# A Minibinder for a DUF2147 Domain-Containing Protein from Acinetobacter

The target is a DUF2147 domain-containing protein from Acinetobacter; the binder is a 76-residue minibinder.

Target sequence: MKFSCSLFVLSSLCAFSSFAATDPLVGKWKTIDDKTGYSLSDVMIEKDKNNSYKAVIVSTREIPGAVKIENCSKCDGIHKNQPIVGMTTLSHLQLDNAKDSTYSHGQFLDPFTGLRYDAYARLSNNGKHLRIRGTSTENGGGRNITWVKY

Starting binder sequence: DYILRLLRRKYRISKRNFRRSKRQLRRLTRRLYRSPRLSRRQRRRLRRRLKRLRRRYKINKKYFYYFRNLLKEFLA

Here is the predicted structure of the unmutated complex.
């Protein structure tokens, strides 16, 4: 009879561990520039309490043969000349309640151009690609960006 | 898919550039080795050209492996 209580405790610990890793958006992603195909940065996506996601830049890299860009020289305001590593590049992204794998109401800041976009995103069926559609808040221009989970 | 087509095109171009610069480097190195009666000025000019070509080859090599690895990750 005392052995049944021990199995209960072990089962609870295993169950808790099993469910902690199921959010397909959370984790590390490589960004891919939609004009050049270069991956200039890596980001970490995290989720808060309100089904809202943010992405923080965790590293940058240079194009081979070019100088590494470390600061947002083209940003305005408080972001002007700030380090790119540590910037939140995507924020307020929310799972769309009408469609699985679709996220909306995002705010995207391109750390290399300083341009800001209203954003929505679609996650691929295998969870490996995040397709982000941005609409510029300044000029209305569109942009398509793909991130790759790694 | 636009991004996949972009990455495949960049991979193909980078592979071609890498292979071309490798062949050019090999040919120029062979010319320097097999040219018995170069003047000091001619030899110095050829060495400078070879140095520039080595730099280009190293960059092209980095681009090729960069796009090969990125395309592999994208398709995995």
């Amino acid at each position: 009879m005392k052995f049944s209580c021990s199995l209960f405790v072990l089962s609870s610990l295993c169950a808790f561990s099993s469910f902690a890793a199921t959010d397909p958006l959370v984790g590390k992603w490589k960004t891919i520039d939609d004009k050049t195909g270069y991956s200039l940065s890596d980001v970490m996506i995290e989720k808060d309490k309100n089904n809202s996601y943010k992405a923080v830049i965790v590293s940058t890299r240079e194009i081979p043969g070019a100088v590494k860009i470390e600061n947002c020289s083209k940003c305005d305001g408080i972001h002007k000349n700030q380090p790119i590593v540590g910037m939140t590049t995507l924020s307020h992204l929310q799972l769309d309640n009408a469609k699985d794998s679709t996220y909306s109401h995002g705010q995207f800041l391109d750390p290399f151009t300083g341009l800001r976009y209203d954003a929505y995103a679609r996650l691929s069926n295998n969870g490996k690609h995040l397709r982000i559609r941005g609409t510029s808040t300044e000029n209305g221009g569109g942009r398509n960006i793909t991130w790759v989970k790694y | 898919d636009y991004i996949l087509r972009l990455l495949r095109r960049k991979y193909r171009i980078s592979k071609r550039n890498f292979r071309r610069s490798k062949r050019q480097l090999r040919r120029l190195t062979r010319r320097l080795y097999r040219s018995p009666r170069l003047s000091r000025r001619q030899r110095r000019r050829l060495r400078r050209r070879l140095k520039r070509l080595r730099r280009r080859y190293k960059i092209n090599k980095k681009y090729f492996y960069y796009f090969r690895n990125l395309l592999k990750e994208f398709l995995a």

Every structure and every effect on binding described here is computed by a prediction model, not measured in a laboratory.

1. Adding L6Y and F67W to the binder, here still the starting sequence, should make binding far weaker. In the working design, Leu6 on helix 1 packs against the target's Gly37, and Phe67 on helix 2 covers the target's Gly37 and Tyr38. With both mutations in place, the model no longer settles on a reliable placement, so no new contacts can be read. Both new side chains are larger, and crowding around Gly37 is a possible cause, but the pair cannot be separated. The working design is unchanged.

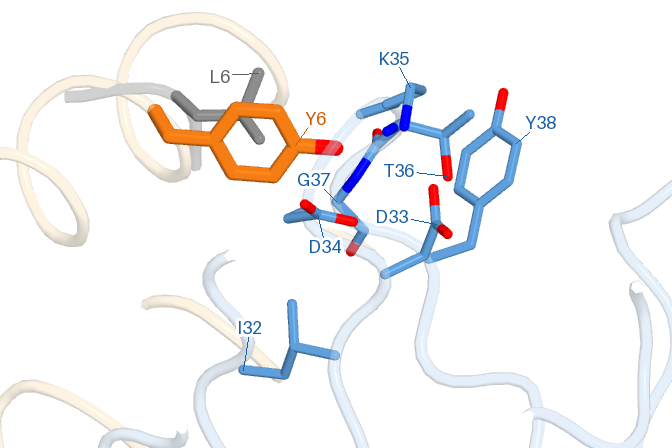
L6Y in orange over the original leucine in gray, laid onto the earlier design's pose, with target residues Ile32 to Tyr38 in blue. Only one of the repeated predictions is pictured each time, with dashes for its possible hydrogen bonds; only those that persist from model to model count as bonds in the text.

2. With the working design as the baseline, the pair Y63M and F74Y is predicted to raise affinity for the target. Both positions lie on helix 2. Tyr63 touches the target's Tyr38, Ile63 and Pro64, and its side chain hydrogen-bonds to the backbone of Pro64; Met63 keeps only the packing on Tyr38 and Pro64. Tyr74 retains everything Phe74 had, namely packing on the target's Ile32, His129 and Val148 and a hydrogen bond from its own backbone to His129, and adds a hydrogen bond to Arg131. That polar addition may help, though the variant does not isolate it. Both mutations are carried forward.

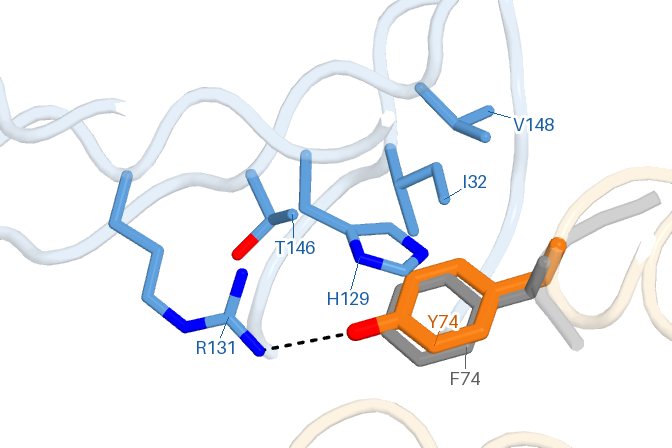
F74Y, with target residues Ile32, His129, Arg131, Thr146 and Val148.

3. Our model suggests that L6F with E73F severely hinders recognition of the target. Leu6 sits against the target's Gly37, while Glu73, near the end of helix 2, lies over the target's Lys30 and Tyr150. In the variant the whole binder moves: Phe6 now lands on the target's Val58 and Val85, and Phe73 only grazes Lys54. Contacts from Tyr2, Lys10 and Ile59 disappear as well. Phenylalanine cannot offer Lys30 the negative charge that glutamate does, which may contribute. Neither mutation is kept.

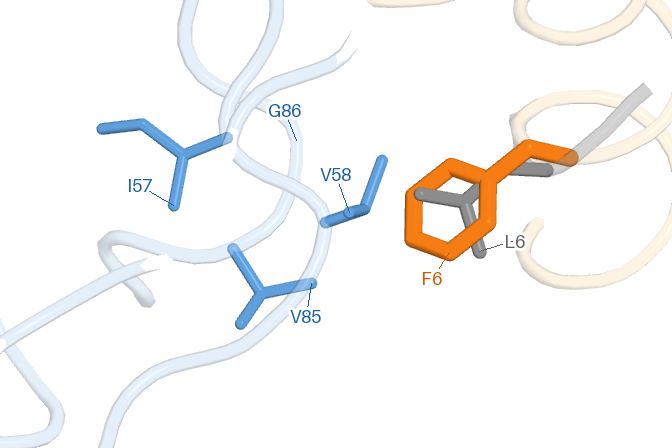
L6F, with the old binder laid onto the new pose and target residues Ile57, Val58, Val85 and Gly86.

4. Curator note: with Y2H and Y74L in place, the binder plausibly binds the target worse, according to the model. Tyr2, at the start of helix 1, hydrogen-bonds through its side chain to the backbone of the target's Asp34; His2 comes only marginally close to Asp34 and Arg131. Tyr74 loses its contacts with the target's Ile32, His129 and Arg131 when it becomes leucine, leaving only Val148. Leucine has no hydroxyl with which to replace the bond to Arg131, a likely part of the cost. The working design keeps both tyrosines.

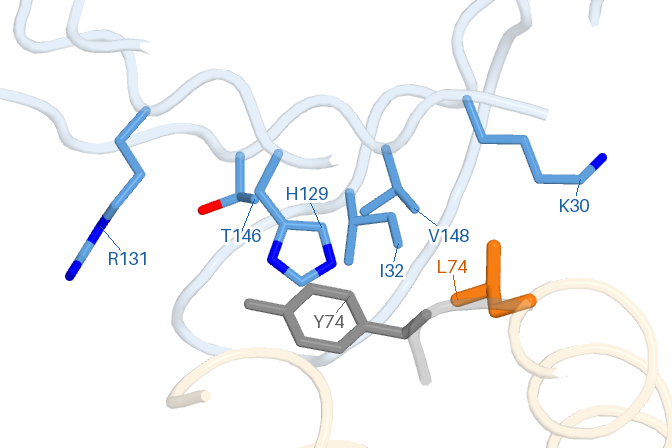
Y74L, with target residues Lys30, Ile32, His129, Arg131, Thr146 and Val148.

5. The predicted binding outcome for I3L and L70T, with the working design as the point of comparison, is a gain. Leu3 on helix 1 touches the same target residues as Ile3 did: Ile32, Asp34 and Thr146. On helix 2, residue 70 exchanges a contact with the target's Ser39 for one with Ile32, and the binder's Tyr66 now reaches Pro64. Against that, Tyr2 loses its hydrogen bond to Asp34, Leu6 its contact with Gly37, and Lys10 its packing on Thr36. This tally does not explain the improvement. Both mutations join the working design.

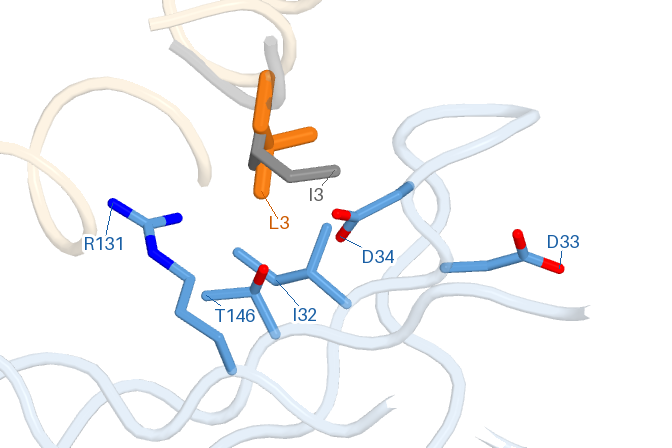
I3L, with target residues Ile32, Asp33, Asp34, Arg131 and Thr146.

6. Adding L3I and M63F to the binder should make binding weaker. The first mutation restores the original isoleucine, which again touches the target's Ile32, Asp34 and Thr146. Phe63 covers more than Met63 did, adding Tyr38 and Ile63 to Pro64. Tyr2, Leu6 and Lys10 also recover contacts with Asp34, Gly37 and Thr36, while Tyr66 leaves Pro64 and Thr70 leaves Ile32. More contact does not mean better predicted binding here, and the contacts do not show why. Leu3 and Met63 stay.

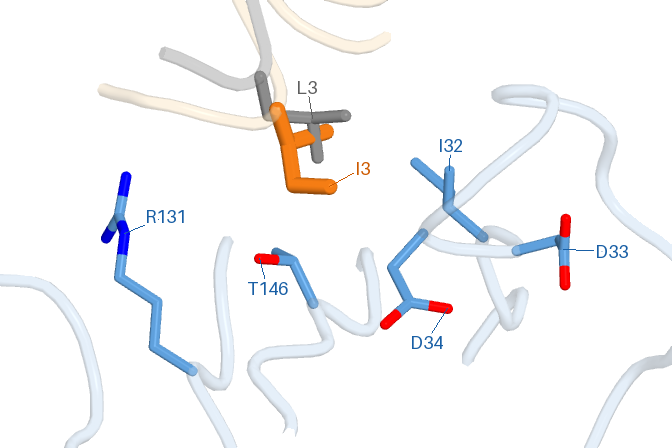
L3I, with target residues Ile32, Asp33, Asp34, Arg131 and Thr146.

7. With the working design as the baseline, K10E plus A76D is predicted to lower affinity for the target by a large margin. Both positions are peripheral: Lys10 on helix 1 makes slight contact with the target's Thr36, and Ala76, at the binder's end, with Lys128. The variant yields no dependable placement. Both mutations add negative charge, yet an aspartate near Lys128 might be expected to help, so the old contacts do not account for so large a drop. Lys10 and Ala76 remain.

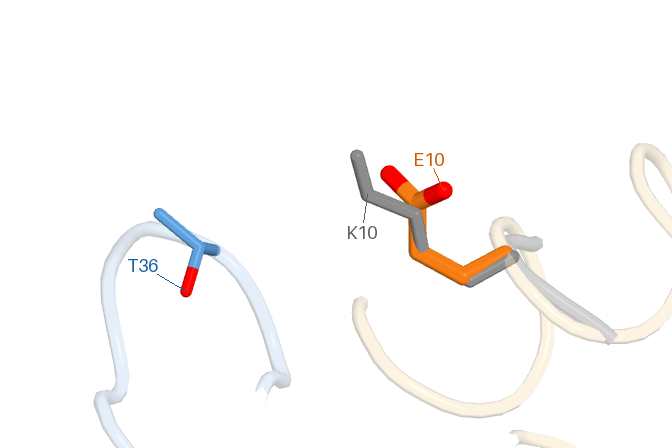
K10E, laid onto the earlier design's pose, with target residue Thr36.

8. Our model suggests that K10I together with E73D hinders recognition of the target. Ile10 turns from its slight contact with Thr36 to pack on the target's Gly37. Asp73 preserves both the packing and the salt bridge that Glu73 makes with the target's Lys30. Aspartate is shorter than glutamate and may hold that lysine less comfortably, but the listed contacts show no such defect, and K10I could equally be responsible. The working design is unchanged.

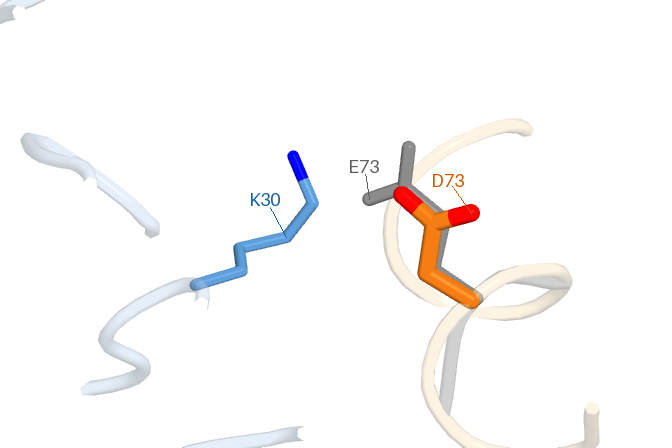
E73D, with target residue Lys30.

9. Curator note: with L3Q and Y66H in place, the binder plausibly binds the target worse, by the model's estimate. Gln3 keeps the target's Ile32 and Thr146 but drops Asp34. On helix 2, Tyr66 packs on the target's Tyr38, Arg61 and Pro64; His66 keeps Tyr38, picks up Ser39 and gives up the other two, while still hydrogen-bonding to the backbone of Ser39. Leu7, Lys10 and Met63 gain contacts elsewhere. Both replacements put a more polar side chain on a partly greasy surface, a plausible reason. Neither is adopted.

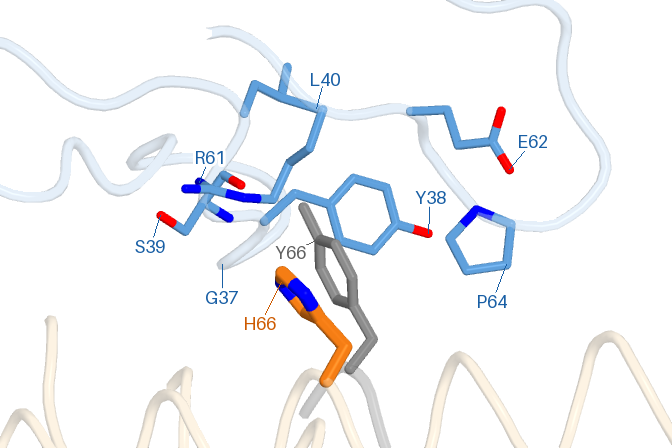
Y66H, with target residues Gly37, Tyr38, Ser39, Leu40, Arg61, Glu62 and Pro64.

10. The predicted binding outcome for Y2L and L3D, with the working design as the point of comparison, is a heavy loss. Tyr2 is only lightly engaged with the target's Asp34 at this stage, whereas Leu3 packs on Ile32, Asp34 and Thr146. No trustworthy placement emerges for the variant. Asp3 would bring a negative charge beside greasy Ile32 and like-charged Asp34, a reasonable suspect, although Y2L changes at the same time. Tyr2 and Leu3 stay.

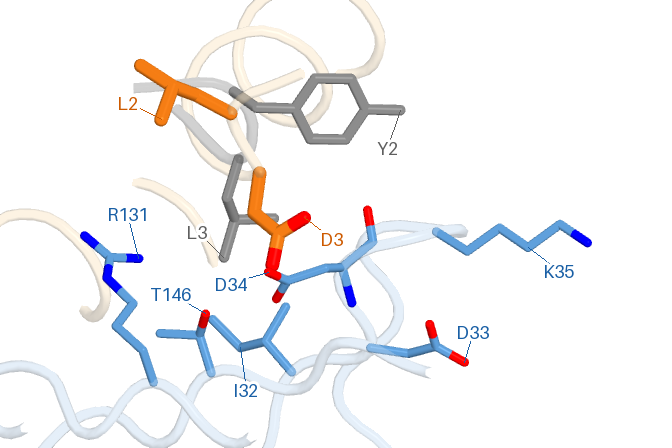
L3D and Y2L, laid onto the earlier design's pose, with target residues Ile32, Asp33, Asp34, Lys35, Arg131 and Thr146.

11. Adding L3F and L7F to the binder should make binding weaker. Phe3 holds all of Leu3's contacts and extends to the target's Asn144 and Ile145; Phe7 adds Ile32 to Leu7's contact with Gly37. Tyr2, Leu6 and Lys10 gain contacts too. Meanwhile, on helix 2, Tyr66 loses the target's Pro64 and Phe67 loses Tyr38. The larger rings on helix 1 may be accommodated at the expense of helix 2. Both leucines are retained.

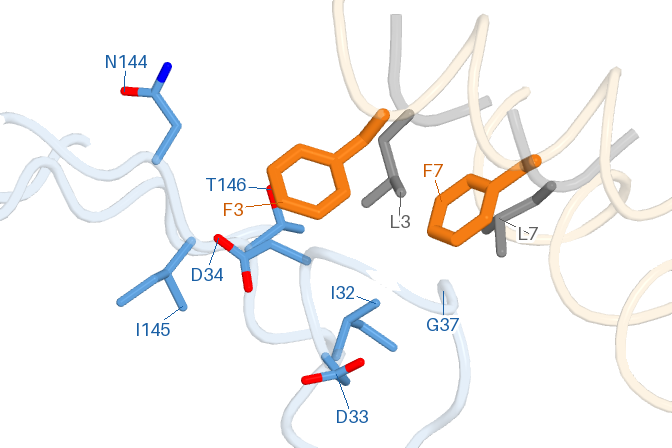
L3F and L7F, with target residues Ile32, Asp33, Asp34, Gly37, Asn144, Ile145 and Thr146.

12. With the working design as the baseline, R54K and Y66F are predicted to raise affinity for the target. Residue 54 on helix 2 has no steady contact with the target before or after. Phe66 gives up the side-chain hydrogen bond that Tyr66 makes to the backbone of Ser39, but it keeps the target's Tyr38, Arg61 and Pro64 and adds Leu40. A less polar ring plausibly suits this patch, though R54K is not tested separately. Both mutations enter the working design.

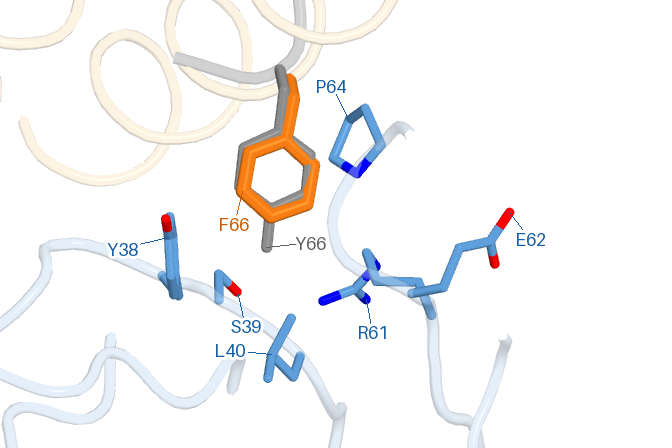
Y66F, with target residues Tyr38, Ser39, Leu40, Arg61, Glu62 and Pro64.

13. Our model suggests that M63W with T70M severely hinders recognition of the target. On paper the contacts grow: Trp63 adds the target's Tyr38 and Ile63 to Pro64, and Met70 adds Gly37, Tyr38 and Ser39 to Ile32. Lys10 and Tyr74 gain contacts as well. However, Leu6 loses Thr36, Ile59 loses Gly65, and Phe66 loses Leu40. Two bulkier side chains may disturb the neighboring fit. Met63 and Thr70 remain.

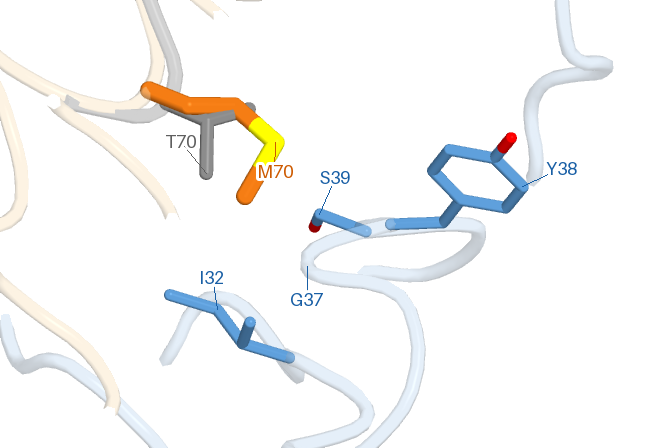
T70M, with target residues Ile32, Gly37, Tyr38 and Ser39.

14. Curator note: with L6E and L7F in place, the binder plausibly binds the target far worse, in the model's judgment. These neighbors on helix 1 pack on the target's Thr36 (Leu6) and Gly37 (Leu7). The variant gives no placement firm enough to interpret. Glu6 exchanges a greasy side chain for a charged one at a packed position, which probably hurts, but L7F may contribute. Both leucines stay in the working design.

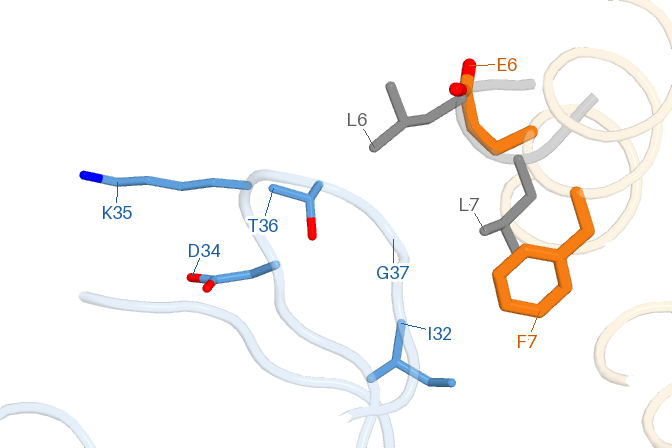
L7F and L6E, with target residues Ile32, Asp34, Lys35, Thr36 and Gly37.

15. The predicted binding outcome for F67L and A76H, with the working design as the point of comparison, is a wash. Leu67 still packs on the target's Tyr38, as Phe67 does, and His76 touches Lys128 as lightly as Ala76. Lys10 gains a side-chain hydrogen bond to the backbone of Thr36, and Phe66 gains Ser39. Leucine is greasy like phenylalanine, which may be enough for this contact. With no predicted advantage, neither mutation is carried forward.

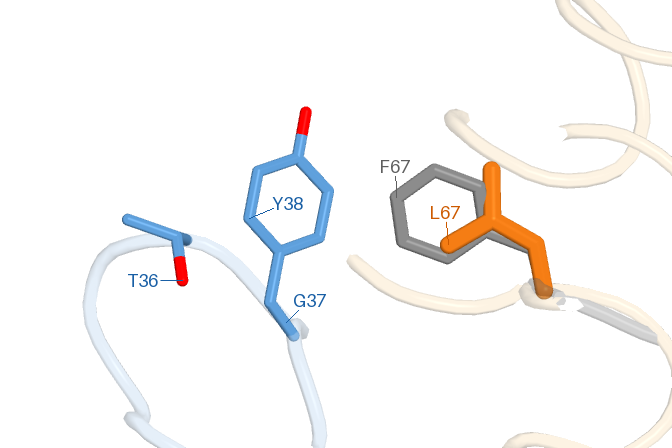
F67L, with target residues Thr36, Gly37 and Tyr38.

16. Adding L3Y and K10H to the binder should make binding far weaker. Leu3 packs on the target's Ile32, Asp34 and Thr146, and Lys10 sits lightly by Thr36. The variant's placement is too uncertain to read. Tyrosine is larger and more polar than leucine, so a poor fit at position 3 is possible, but K10H cannot be excluded. The working design keeps Leu3 and Lys10.

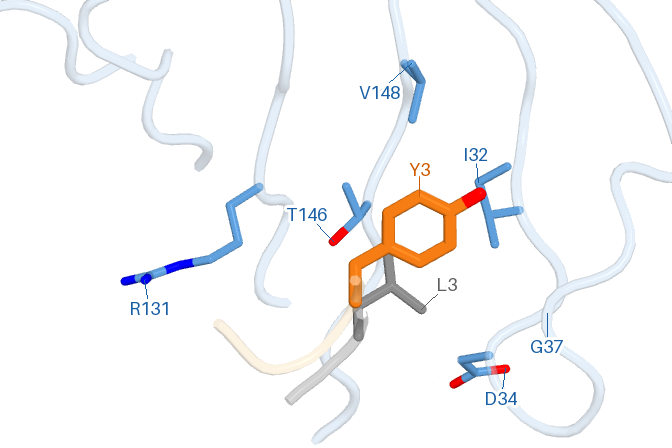
L3Y, with target residues Ile32, Asp34, Gly37, Arg131, Thr146 and Val148.

17. With the working design as the baseline, L3Q and E73A are predicted to lower affinity for the target. Gln3 retains only the target's Thr146, losing Ile32 and Asp34. Ala73 still touches Lys30 but has no negative charge to offer it, a likely weakness. Leu7, Lys10 and Phe67 gain contacts, while Leu6 loses Thr36 and Phe66 loses Leu40. Leu3 and Glu73 stay.

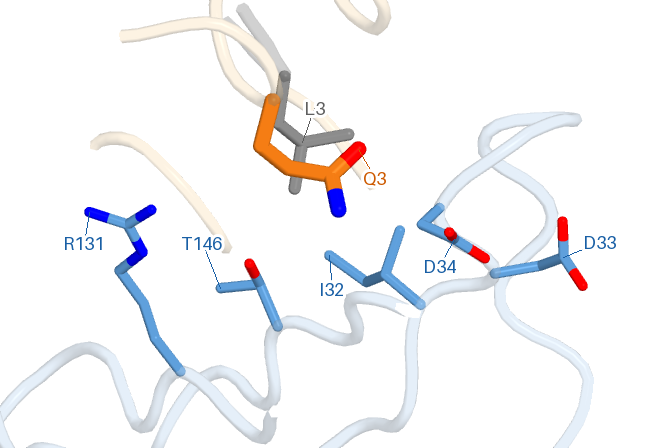
L3Q, with target residues Ile32, Asp33, Asp34, Arg131 and Thr146.

18. Our model suggests that L3F combined with E73Q hinders recognition of the target. Phe3 touches the same three target residues as Leu3, and Gln73 still packs on Lys30. Elsewhere, Lys10 and Phe67 gain contacts, but Leu6 loses Thr36, Phe66 loses Leu40, and Tyr74 loses its hydrogen bond to Arg131. Gln73 is neutral, so it cannot balance the charge of Lys30 as glutamate can. The working design is unchanged.

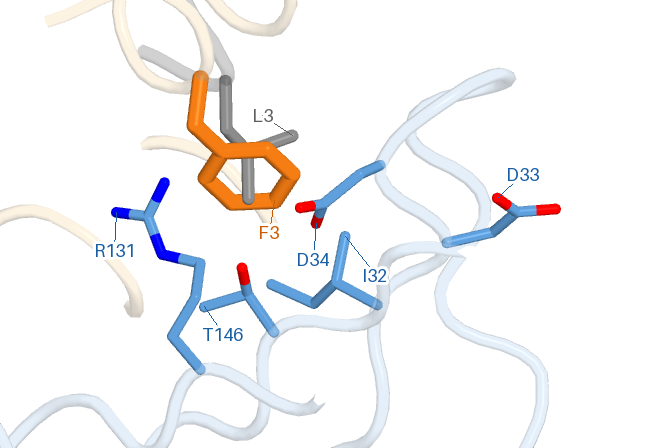
L3F, with target residues Ile32, Asp33, Asp34, Arg131 and Thr146.

The best design overall is the one formed at variant 12. It carries I3L, R54K, Y63M, Y66F, L70T and F74Y, and is predicted to bind far better than the starting design.

Final binder sequence: DYLLRLLRRKYRISKRNFRRSKRQLRRLTRRLYRSPRLSRRQRRRLRRRLKRLKRRYKINKKMFYFFRNTLKEYLA

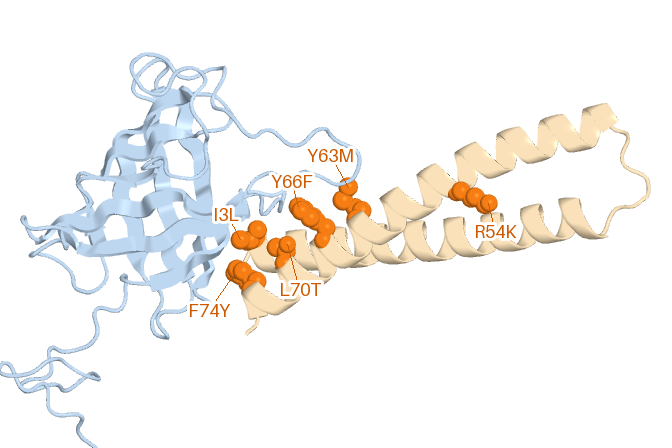
The whole final complex, with the target in pale blue, the binder in pale orange, and the side chains that differ from the start as orange spheres.

What this target wants, as far as the predictions go, is a close-fitting greasy face with a few well-placed polar groups. On helix 1, they favor leucine at position 3, against the target's Ile32, Asp34 and Thr146; isoleucine, phenylalanine, glutamine, aspartate and tyrosine all come out worse in combinations. Leucines at 6 and 7 serve the stretch around Thr36 and Gly37, where aromatic replacements, or glutamate at 6, appear only in losing pairs.

On helix 2, methionine at 63 suits Pro64 better than the larger rings tried in its place, and phenylalanine at 66 suits Tyr38, Leu40, Arg61 and Pro64. Position 67 needs a greasy side chain facing Tyr38, with leucine seemingly as good as phenylalanine. Threonine at 70 is favored beside Ile32. Near the helix end, glutamate at 73 answers Lys30, and every substitute tried there accompanies a predicted decline. Tyrosine at 74 joins His129 and Arg131.

The predictions advise against added bulk on helix 1, charge at positions 3 and 6, and judging a mutation by how many contacts it gains. Because mutations came in pairs, these preferences are inferences about positions, not proven single effects.